# Side-chain swaps in a minibinder against the REDY-like protein HapK

The surface that this binder covers lies toward the C-terminal end of its target, the REDY-like protein HapK from Flavobacteriaceae. It is built from helical segments, short loops and a neighbouring strand, and it mixes nonpolar side chains with polar and acidic ones.

Target sequence: MAALVVLFNLKNNASQEAYEKWAITTDVPTASNMSSVDSFKVFKLGTIMGTNNTSPFQYCEVLEINDMTKLGEEVTSETMQKVAAEFQEFADNPTFIISEQIA

The binder is a helical miniprotein of 76 residues.

Starting design: SKLARDLRKIARVAEKLAEALQREVNKVRDAYDEAMRSGSEGSIKALARSIANLGNSAKFYTDFIILILEEALKQN

Predicted starting complex, target first:
Amino acid sequence: MAALVVLFNLKNNASQEAYEKWAITTDVPTASNMSSVDSFKVFKLGTIMGTNNTSPFQYCEVLEINDMTKLGEEVTSETMQKVAAEFQEFADNPTFIISEQIA
Amino acid sequence: SKLARDLRKIARVAEKLAEALQREVNKVRDAYDEAMRSGSEGSIKALARSIANLGNSAKFYTDFIILILEEALKQN
Repeated sequence: MAALVVLFNLKNNASQEAYEKWAITTDVPTASNMSSVDSFKVFKLGTIMGTNNTSPFQYCEVLEINDMTKLGEEVTSETMQKVAAEFQEFADNPTFIISEQIA
Repeated sequence: SKLARDLRKIARVAEKLAEALQREVNKVRDAYDEAMRSGSEGSIKALARSIANLGNSAKFYTDFIILILEEALKQN
């Protein structure tokens, strides 16, 4: 089981409210329909425990992926390309991290 | 062979991602045309964003294709 972990802040001109609405109504439902994706969750990161400081990243996405090659085929669809383009309008230089589930 | 089938699938994915990149290039071209027409600060910023989006997409697609290629080779 692989997971794609995405850490990012929104661009300066992007609204948190607009991103969250889009993520709930468009990004998550659309990406979750891909057969290669077992789970897609978005976390709004908050306060660093024990401090008054917020997380250096505003959001974290976790996608559980059962077949990376199938994911490659599915992300080429026009629908997924549009959603990816919309994400790029919100996110400021997102960091995509490939991970392996150990437990 | 299974490896040959996997490589053909990966090549097809790469072709589709190249088509997606071409669409990003077209968006840059459109944004460039608008910036040349208006000269506004907003249109110049939109051009810069489209170039950044193209760069991010090209890097992501390339890294992704390499990843699935390496996975296919490990399994064969």

All structures and binding changes here are computed predictions, and none has been measured. Each trial applies one or two swaps to the best design so far, and a swap always refers to a binder residue.

Trial 1. The swap p.Arg12Asn puts a short, neutral amide in place of a long, positive side chain in helix 1. The model cannot place the starting design reliably on the target, so the arginine has no assignable partners. By the model's reckoning, the variant is about as good a binder as the start. Its placement is just as uncertain, and the swap is dropped.

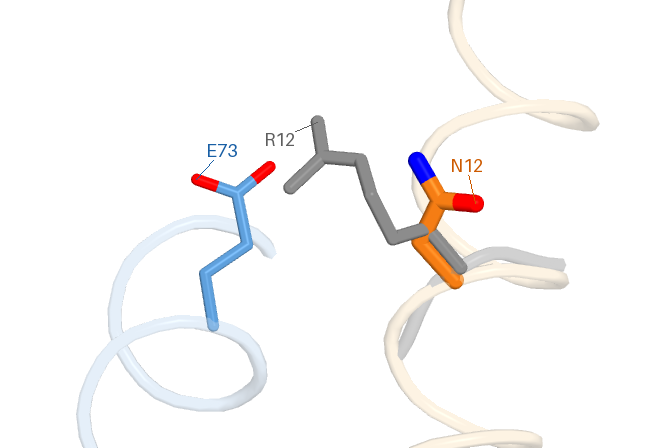
The p.Arg12Asn swap near target Glu73, with the old side chain in gray, the new one in orange and the target in blue. The close-ups each come from a single predicted structure, whose polar contacts are dashed; the discussion ignores those that don't recur across predictions.

Trial 2. Two helix 1 swaps, p.Val13Thr and p.Arg23Asn, bring small polar side chains to positions whose contacts are likewise undefined. The model's output is essentially unaltered binding. There is still no settled arrangement, so the result says little about what these positions would need in a formed interface. The starting design stays.

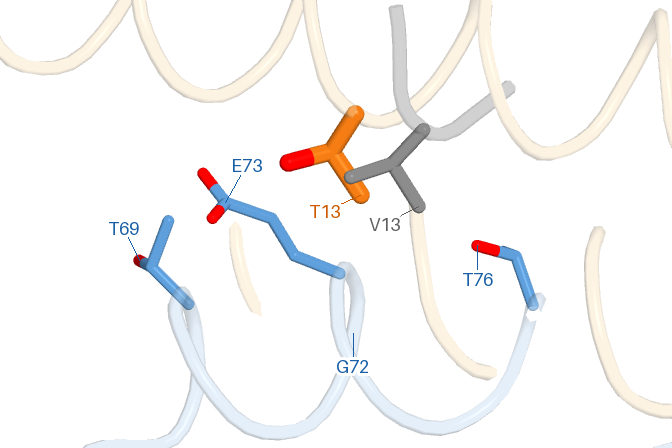
The p.Val13Thr swap with target Thr69, Gly72, Glu73 and Thr76.

Trial 3. In helix 2, p.Asn56Phe exchanges a polar amide, with no assignable contacts, for an aromatic ring. Relative to the start, the swap is predicted to make a far better binder. The complex now takes a definite shape, with binder Phe56 lying against target Gln88 and the strand residue Phe96. A nonpolar side chain probably suits this patch because it can be buried without giving up hydrogen bonds to water. The swap is carried forward.

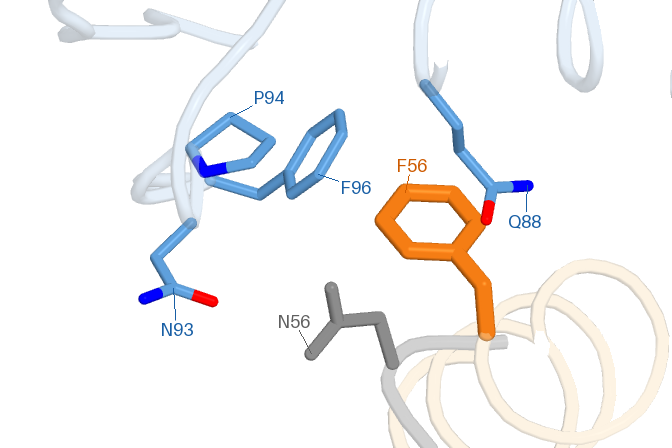
The p.Asn56Phe swap with target Gln88, Asn93, Pro94 and Phe96.

Trial 4. This trial pairs p.Glu24Ser in helix 1 with p.Leu67Lys in helix 2. The glutamate touches and hydrogen-bonds to target Gln81, while the leucine rests on target Ile98. Here is how it turns out: the variant is predicted to bind worse. The serine keeps the hydrogen bond but not the packing, the lysine still reaches Ile98, and binder Tyr61 loses its hydrogen bond to Gln81. Thinner cover around Gln81 may be the cost, though either swap could be responsible. Neither is kept.

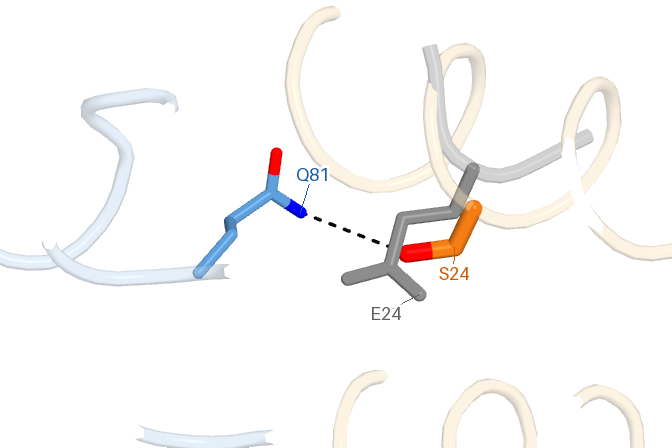
The p.Glu24Ser swap beside target Gln81.

Trial 5. Methionine enters both helices through p.Leu17Met and p.Glu71Met. The leucine in helix 1 touches target Thr76, and the glutamate in helix 2 has no lasting partner on the target. Given these swaps, the model expects greatly improved binding. Binder Met17 spans target Gly72 and Thr76, while binder Met71 and Ile68 both settle against target Met68. Flexible nonpolar chains plausibly fill the space above the glycine and shield the target's methionine, but their shares of the gain cannot be separated. Both are carried forward.

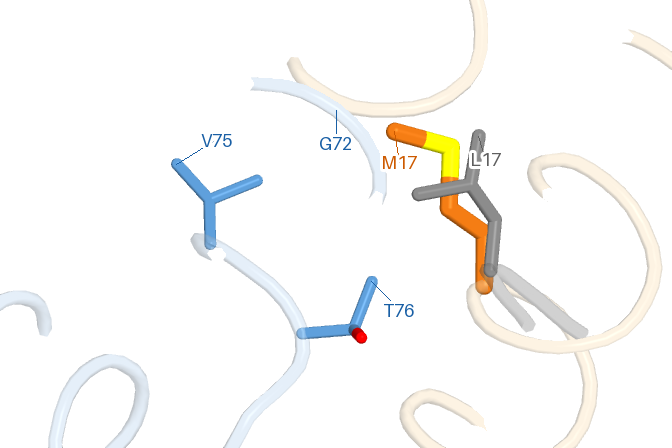
The p.Leu17Met swap with target Gly72, Val75 and Thr76.

Trial 6. The swaps are p.Val13Arg in helix 1, where valine sits against target Gly72, and p.Leu67Ile in helix 2, where leucine meets target Ile98. Against the best design so far, the predicted outcome is a large loss. The isoleucine keeps the Ile98 contact, and the arginine gains a salt bridge to target Glu73 and a hydrogen bond to the backbone of target Thr69. However, binder Lys16 leaves target Thr76, binder Glu24 loosens on target Gln81, and binder Tyr61 switches its bond from Gln81 to the backbone of target Val75. The bulky arginine may win its bonds by displacing its neighbours. Both swaps are dropped.

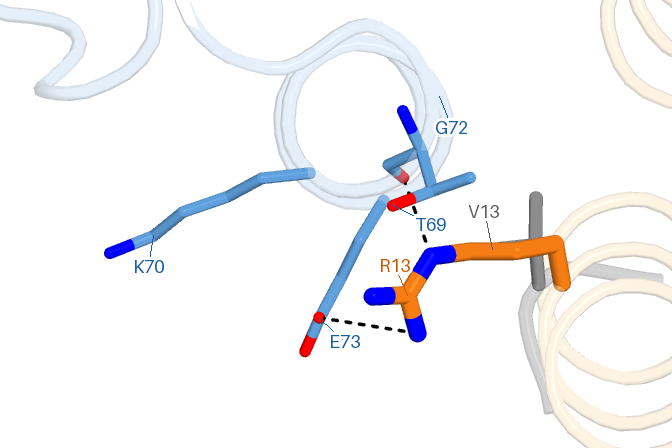
The p.Val13Arg swap with target Thr69, Lys70, Gly72 and Glu73.

Trial 7. On its own, p.Glu24His replaces the helix 1 glutamate that leans on and hydrogen-bonds to target Gln81. By the model's reckoning, this is a weaker binder than the best design so far. Histidine makes both kinds of contact, but binder Tyr61 loses its bond to Gln81. The rigid polar ring may disturb the arrangement around that glutamine, and it is not kept.

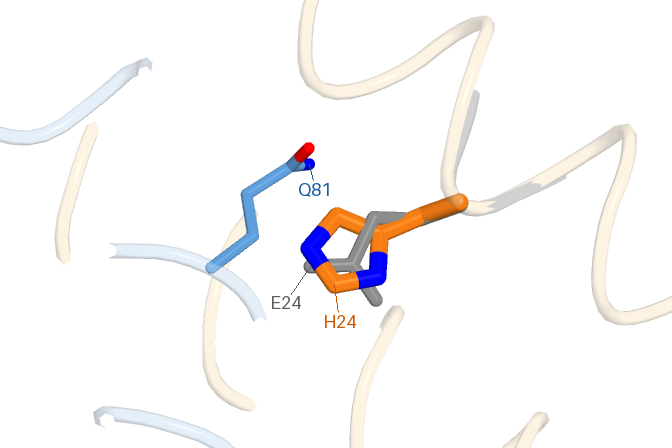
The p.Glu24His swap beside target Gln81.

Trial 8. Helix 2 receives p.Ala52Met and p.Phe60Arg. The alanine's backbone hydrogen-bonds to target Gln88, and the phenylalanine lies against target Phe96. The model reports impaired binding. The methionine finds no stable partner, and the arginine only grazes target Ala84, Gln88 and Phe96. Binder Lys9 gains contact with target Thr69, but binder Asn53, Phe56 and Met71 all lose some packing. Putting a charge into an aromatic cluster is a likely cause, although it is not tested alone. The pair is discarded.

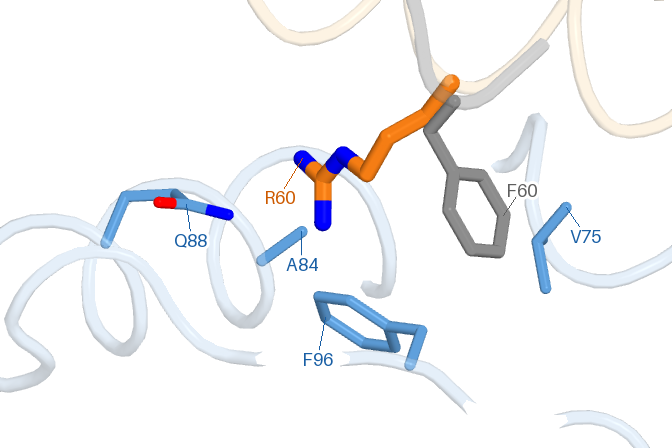
The p.Phe60Arg swap with target Val75, Ala84, Gln88 and Phe96.

Trial 9. Here p.Ala20Glu in helix 1 accompanies p.Phe64Leu in helix 2. The alanine nestles against target Thr76, its backbone bonded to target Gln81, and the phenylalanine covers target Met68, Leu71 and Gly72. Relative to the best design so far, the pair makes a far poorer binder in the model. The glutamate lies against Gln81, the leucine makes only light contact, and binder Arg23 loses its hold on target Thr76 and Glu78, despite new contacts along helix 2. A larger, acidic residue at position 20 may crowd a close approach near that target glutamate. Neither swap is kept.

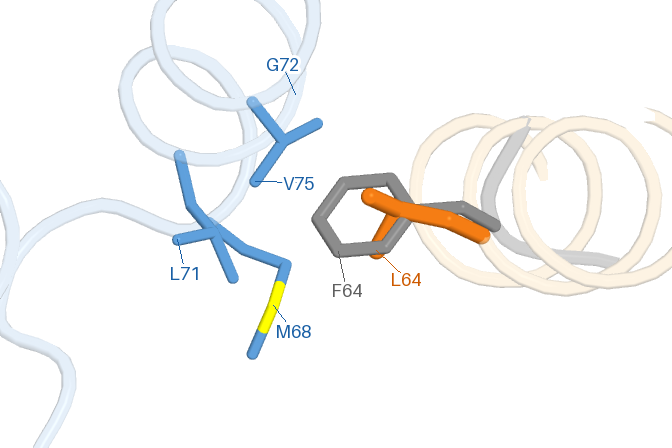
The p.Phe64Leu swap with target Met68, Leu71, Gly72 and Val75.

Trial 10. The swaps p.Ala52Asn and p.Ile68Leu both fall in helix 2, where the alanine's backbone bonds to target Gln88 and the isoleucine touches target Met68. The upshot is that the variant is predicted to bind about the same. The asparagine merely brushes Gln88, and the leucine takes over the Met68 contact. This suggests that the backbone bond is dispensable and that either leucine isomer serves. The best design so far stands.

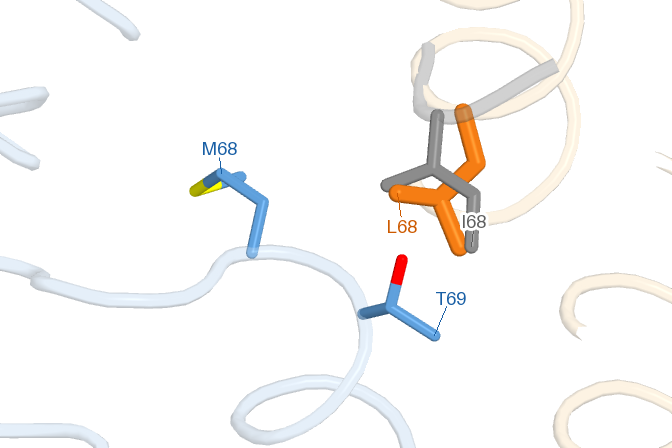
The p.Ile68Leu swap with target Met68 and Thr69.

Trial 11. In helix 1, p.Lys9Ser shortens a side chain that only skims target Thr69. Given this swap, the model expects essentially unaltered binding. Serine touches Thr69 just as lightly, so length and charge seem to matter little at this edge of the interface. The swap is not adopted.

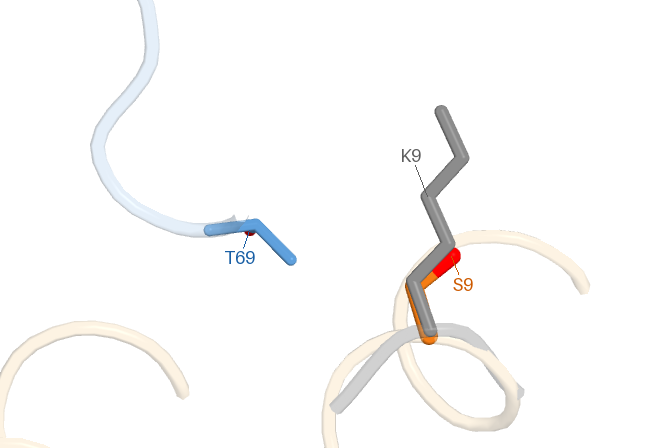
The p.Lys9Ser swap beside target Thr69.

Trial 12. The swap p.Lys16Leu removes the charge from a helix 1 residue lying across target Glu73 and Thr76. Compared with the best design so far, the computed outcome is a wash. Leucine touches the same residues, which suggests that the lysine contributes mainly through its carbon chain. Binder Glu24 stops packing against target Gln81 and binder Tyr61 loses its bond there, so losing that bond need not be costly in itself. Lysine stays.

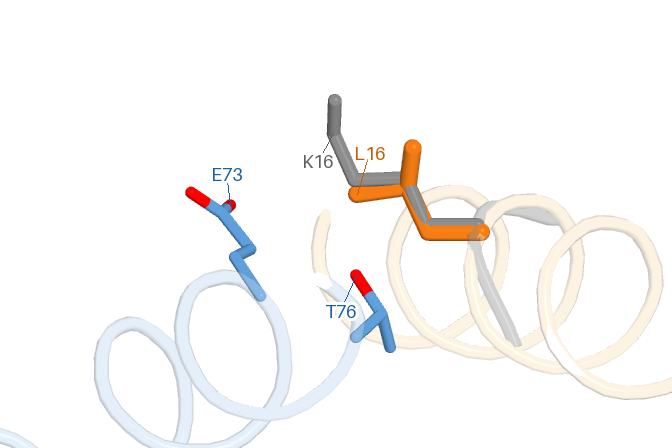
The p.Lys16Leu swap with target Glu73 and Thr76.

Trial 13. With p.Met17Glu, an acid replaces the helix 1 methionine that covers target Gly72 and Thr76. By the model's reckoning, the variant is a far weaker binder, and it can no longer be placed reliably on the target. The likely reason is that a carboxylate would have to shed its water against a glycine, with the negative target Glu73 next door. Methionine is retained.

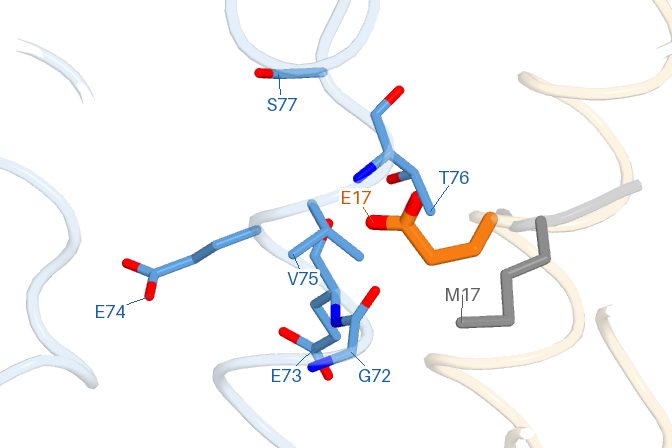
The p.Met17Glu variant laid onto the earlier design's pose, with target Gly72, Glu73, Glu74, Val75, Thr76 and Ser77.

Trial 14. In helix 2, p.Phe64Ile takes away the ring that covers target Met68, Leu71 and Gly72. The model's output is binding that is about unchanged. Isoleucine only grazes target Met68, Gly72 and Val75, but binder Phe60 and Tyr61 now reach Val75 and binder Leu67 reaches Met68, which may compensate. The swap is not kept, though this tolerance points to p.Ala20Glu as the likelier cause of the loss in trial 9.

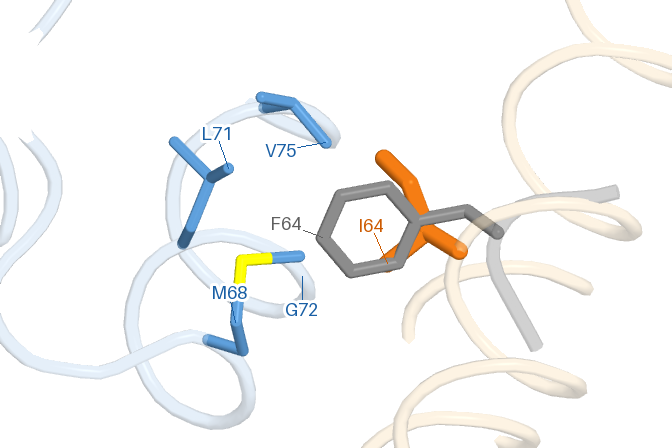
The p.Phe64Ile swap with target Met68, Leu71, Gly72 and Val75.

Trial 15. The swap p.Arg23Lys trades one positive residue for another in helix 1. The arginine lies against target Glu78 in a salt bridge and hydrogen-bonds to target Gln81 and the backbone of target Thr76. Relative to the best design so far, the swap is predicted to make a poorer binder. Lysine holds no steady contact, and binder Tyr61 loses its bond to Gln81. Charge alone seems insufficient, probably because arginine's broad, flat guanidinium group bridges partners that lysine's amine cannot span. Arginine stays.

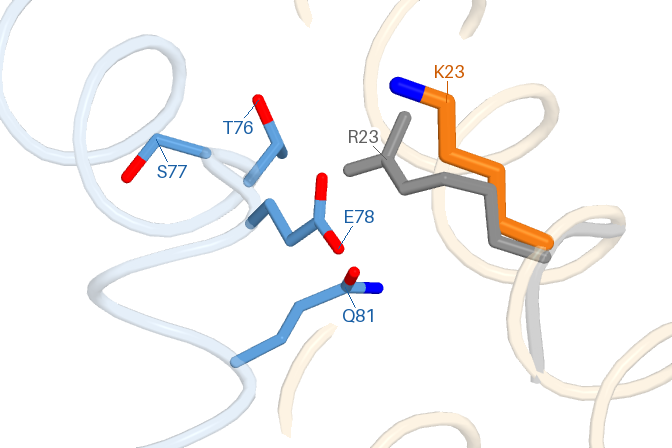
The p.Arg23Lys swap with target Thr76, Ser77, Glu78 and Gln81.

Trial 16. Two helix 2 rings give way to valine in p.Phe56Val and p.Phe64Val. The first touches target Gln88 and Phe96, and the second target Met68, Leu71 and Gly72. As it turns out, the variant is predicted to bind about the same. Binder Val56 keeps the Gln88 contact and binder Val64 just reaches Gly72, while binder Phe60, Tyr61 and Leu67 gain the same contacts as in trial 14. Nonpolar character may matter more than a ring at both positions. The design is left as it is.

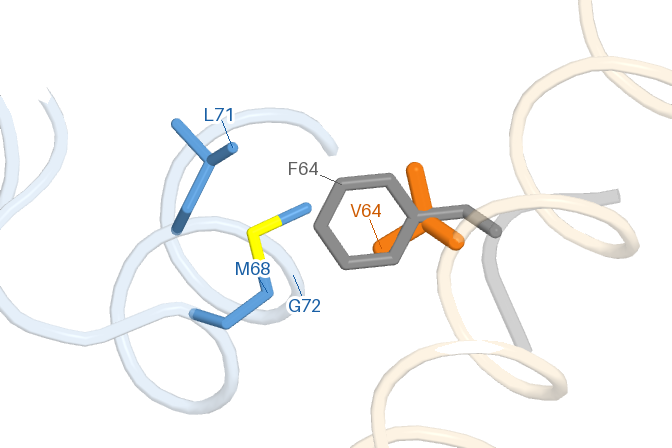
The p.Phe64Val swap with target Met68, Leu71 and Gly72.

Trial 17. Amides enter helix 1 through p.Val13Gln and p.Ala20Asn. The valine rests on target Gly72, and the alanine on target Thr76, with its backbone bonded to target Gln81. Given these swaps, the model expects sharply diminished binding. The glutamine shifts to target Glu73, and the asparagine hydrogen-bonds to Gln81 and the Thr76 backbone. Meanwhile binder Arg23 loses its own bond to that backbone, binder Met17 leaves Gly72, and binder Lys16 leaves Glu73. One or both larger side chains probably prop the helix away from the target. Both are dropped.

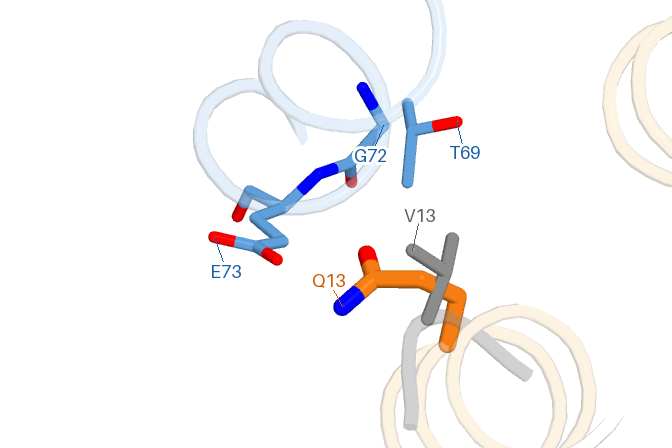
The p.Val13Gln swap with target Thr69, Gly72 and Glu73.

Trial 18. In helix 2, p.Phe60Val and p.Met71Glu change residues that touch target Phe96 and Met68, respectively. Against the best design so far, the modelled outcome is a loss. Neither new side chain stays in contact with the target, and binder Lys16 and Tyr61 lose their respective links to target Glu73 and Gln81. Less nonpolar burial is the likely reason, although the cost cannot be divided between the swaps. Neither is kept.

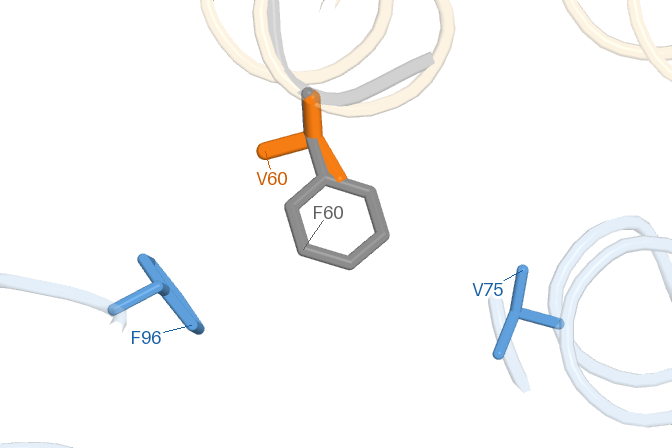
The p.Phe60Val swap with target Val75 and Phe96.

Trial 19. This trial combines p.Glu24Leu in helix 1 with p.Leu67Ala in helix 2. The glutamate touches and hydrogen-bonds to target Gln81, and the old leucine rests on target Ile98. By the model's reckoning, the variant is a stronger binder than the best design so far. Binder Leu24 lies against Gln81 without a hydrogen bond, and binder Ala67 scarcely reaches Ile98. Elsewhere, binder Lys9 gains packing against target Thr69, and binder Phe56 against target Phe87. Leucine may cover the glutamine without burying a charge, or alanine may let helix 2 settle closer. Both swaps are carried forward.

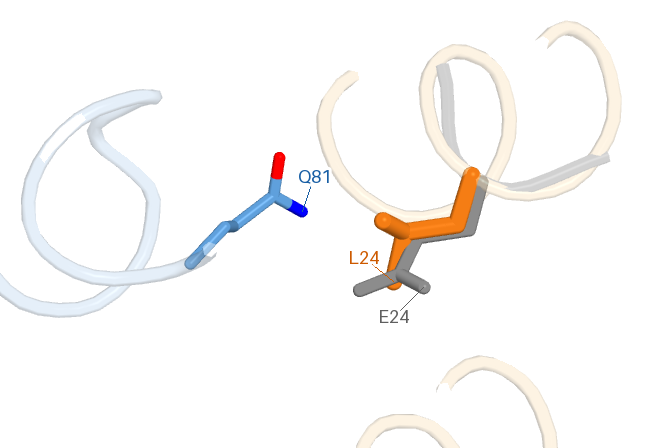
The p.Glu24Leu swap beside target Gln81.

The best design overall is that of trial 19, which carries p.Leu17Met, p.Glu24Leu, p.Asn56Phe, p.Leu67Ala and p.Glu71Met. It is predicted to bind far better than the start, and its interface is modelled with confidence.

Final design: SKLARDLRKIARVAEKMAEALQRLVNKVRDAYDEAMRSGSEGSIKALARSIANLGFSAKFYTDFIIAILEMALKQN

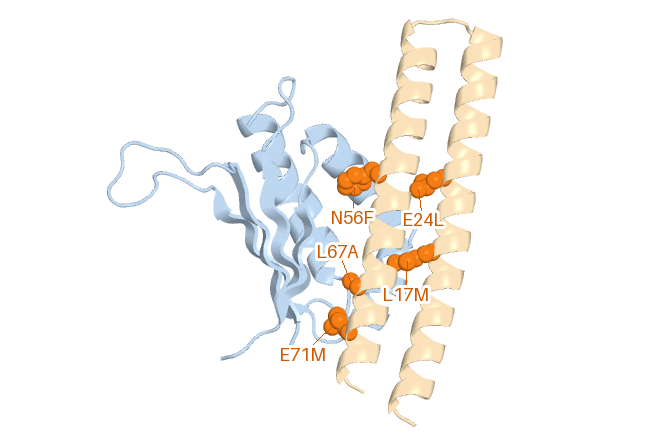
The whole final complex, with the target in pale blue, the binder in pale orange and the side chains that differ from the start as orange spheres.

Along binder helix 1, the predictions favor a close, largely nonpolar fit over target Gly72 and Thr76. Binder position 17 suits methionine and fares very poorly with glutamate. Binder Val13 and Ala20 appear best left small, since every variant that enlarges either has much weaker predicted binding, though each also carries a second swap. Binder Arg23 is the polar anchor, linking target Thr76, Glu78 and Gln81, and lysine does not replace it. Beside it, leucine is favored at binder position 24, at least together with alanine at 67.

Along helix 2, the predictions favor nonpolar cover for target Phe96 and Met68. Binder position 56 gives the clearest single gain when phenylalanine replaces asparagine, and it also tolerates valine. Paired swaps support keeping binder Phe60 and Met71, while binder positions 64 and 68 accept other nonpolar residues. There is also some freedom at binder position 52, and at 9 and 16 in helix 1. The changes to avoid are charges on the nonpolar patches and bulk where helix 1 comes closest to the target, even when the larger residue offers a new hydrogen bond or salt bridge.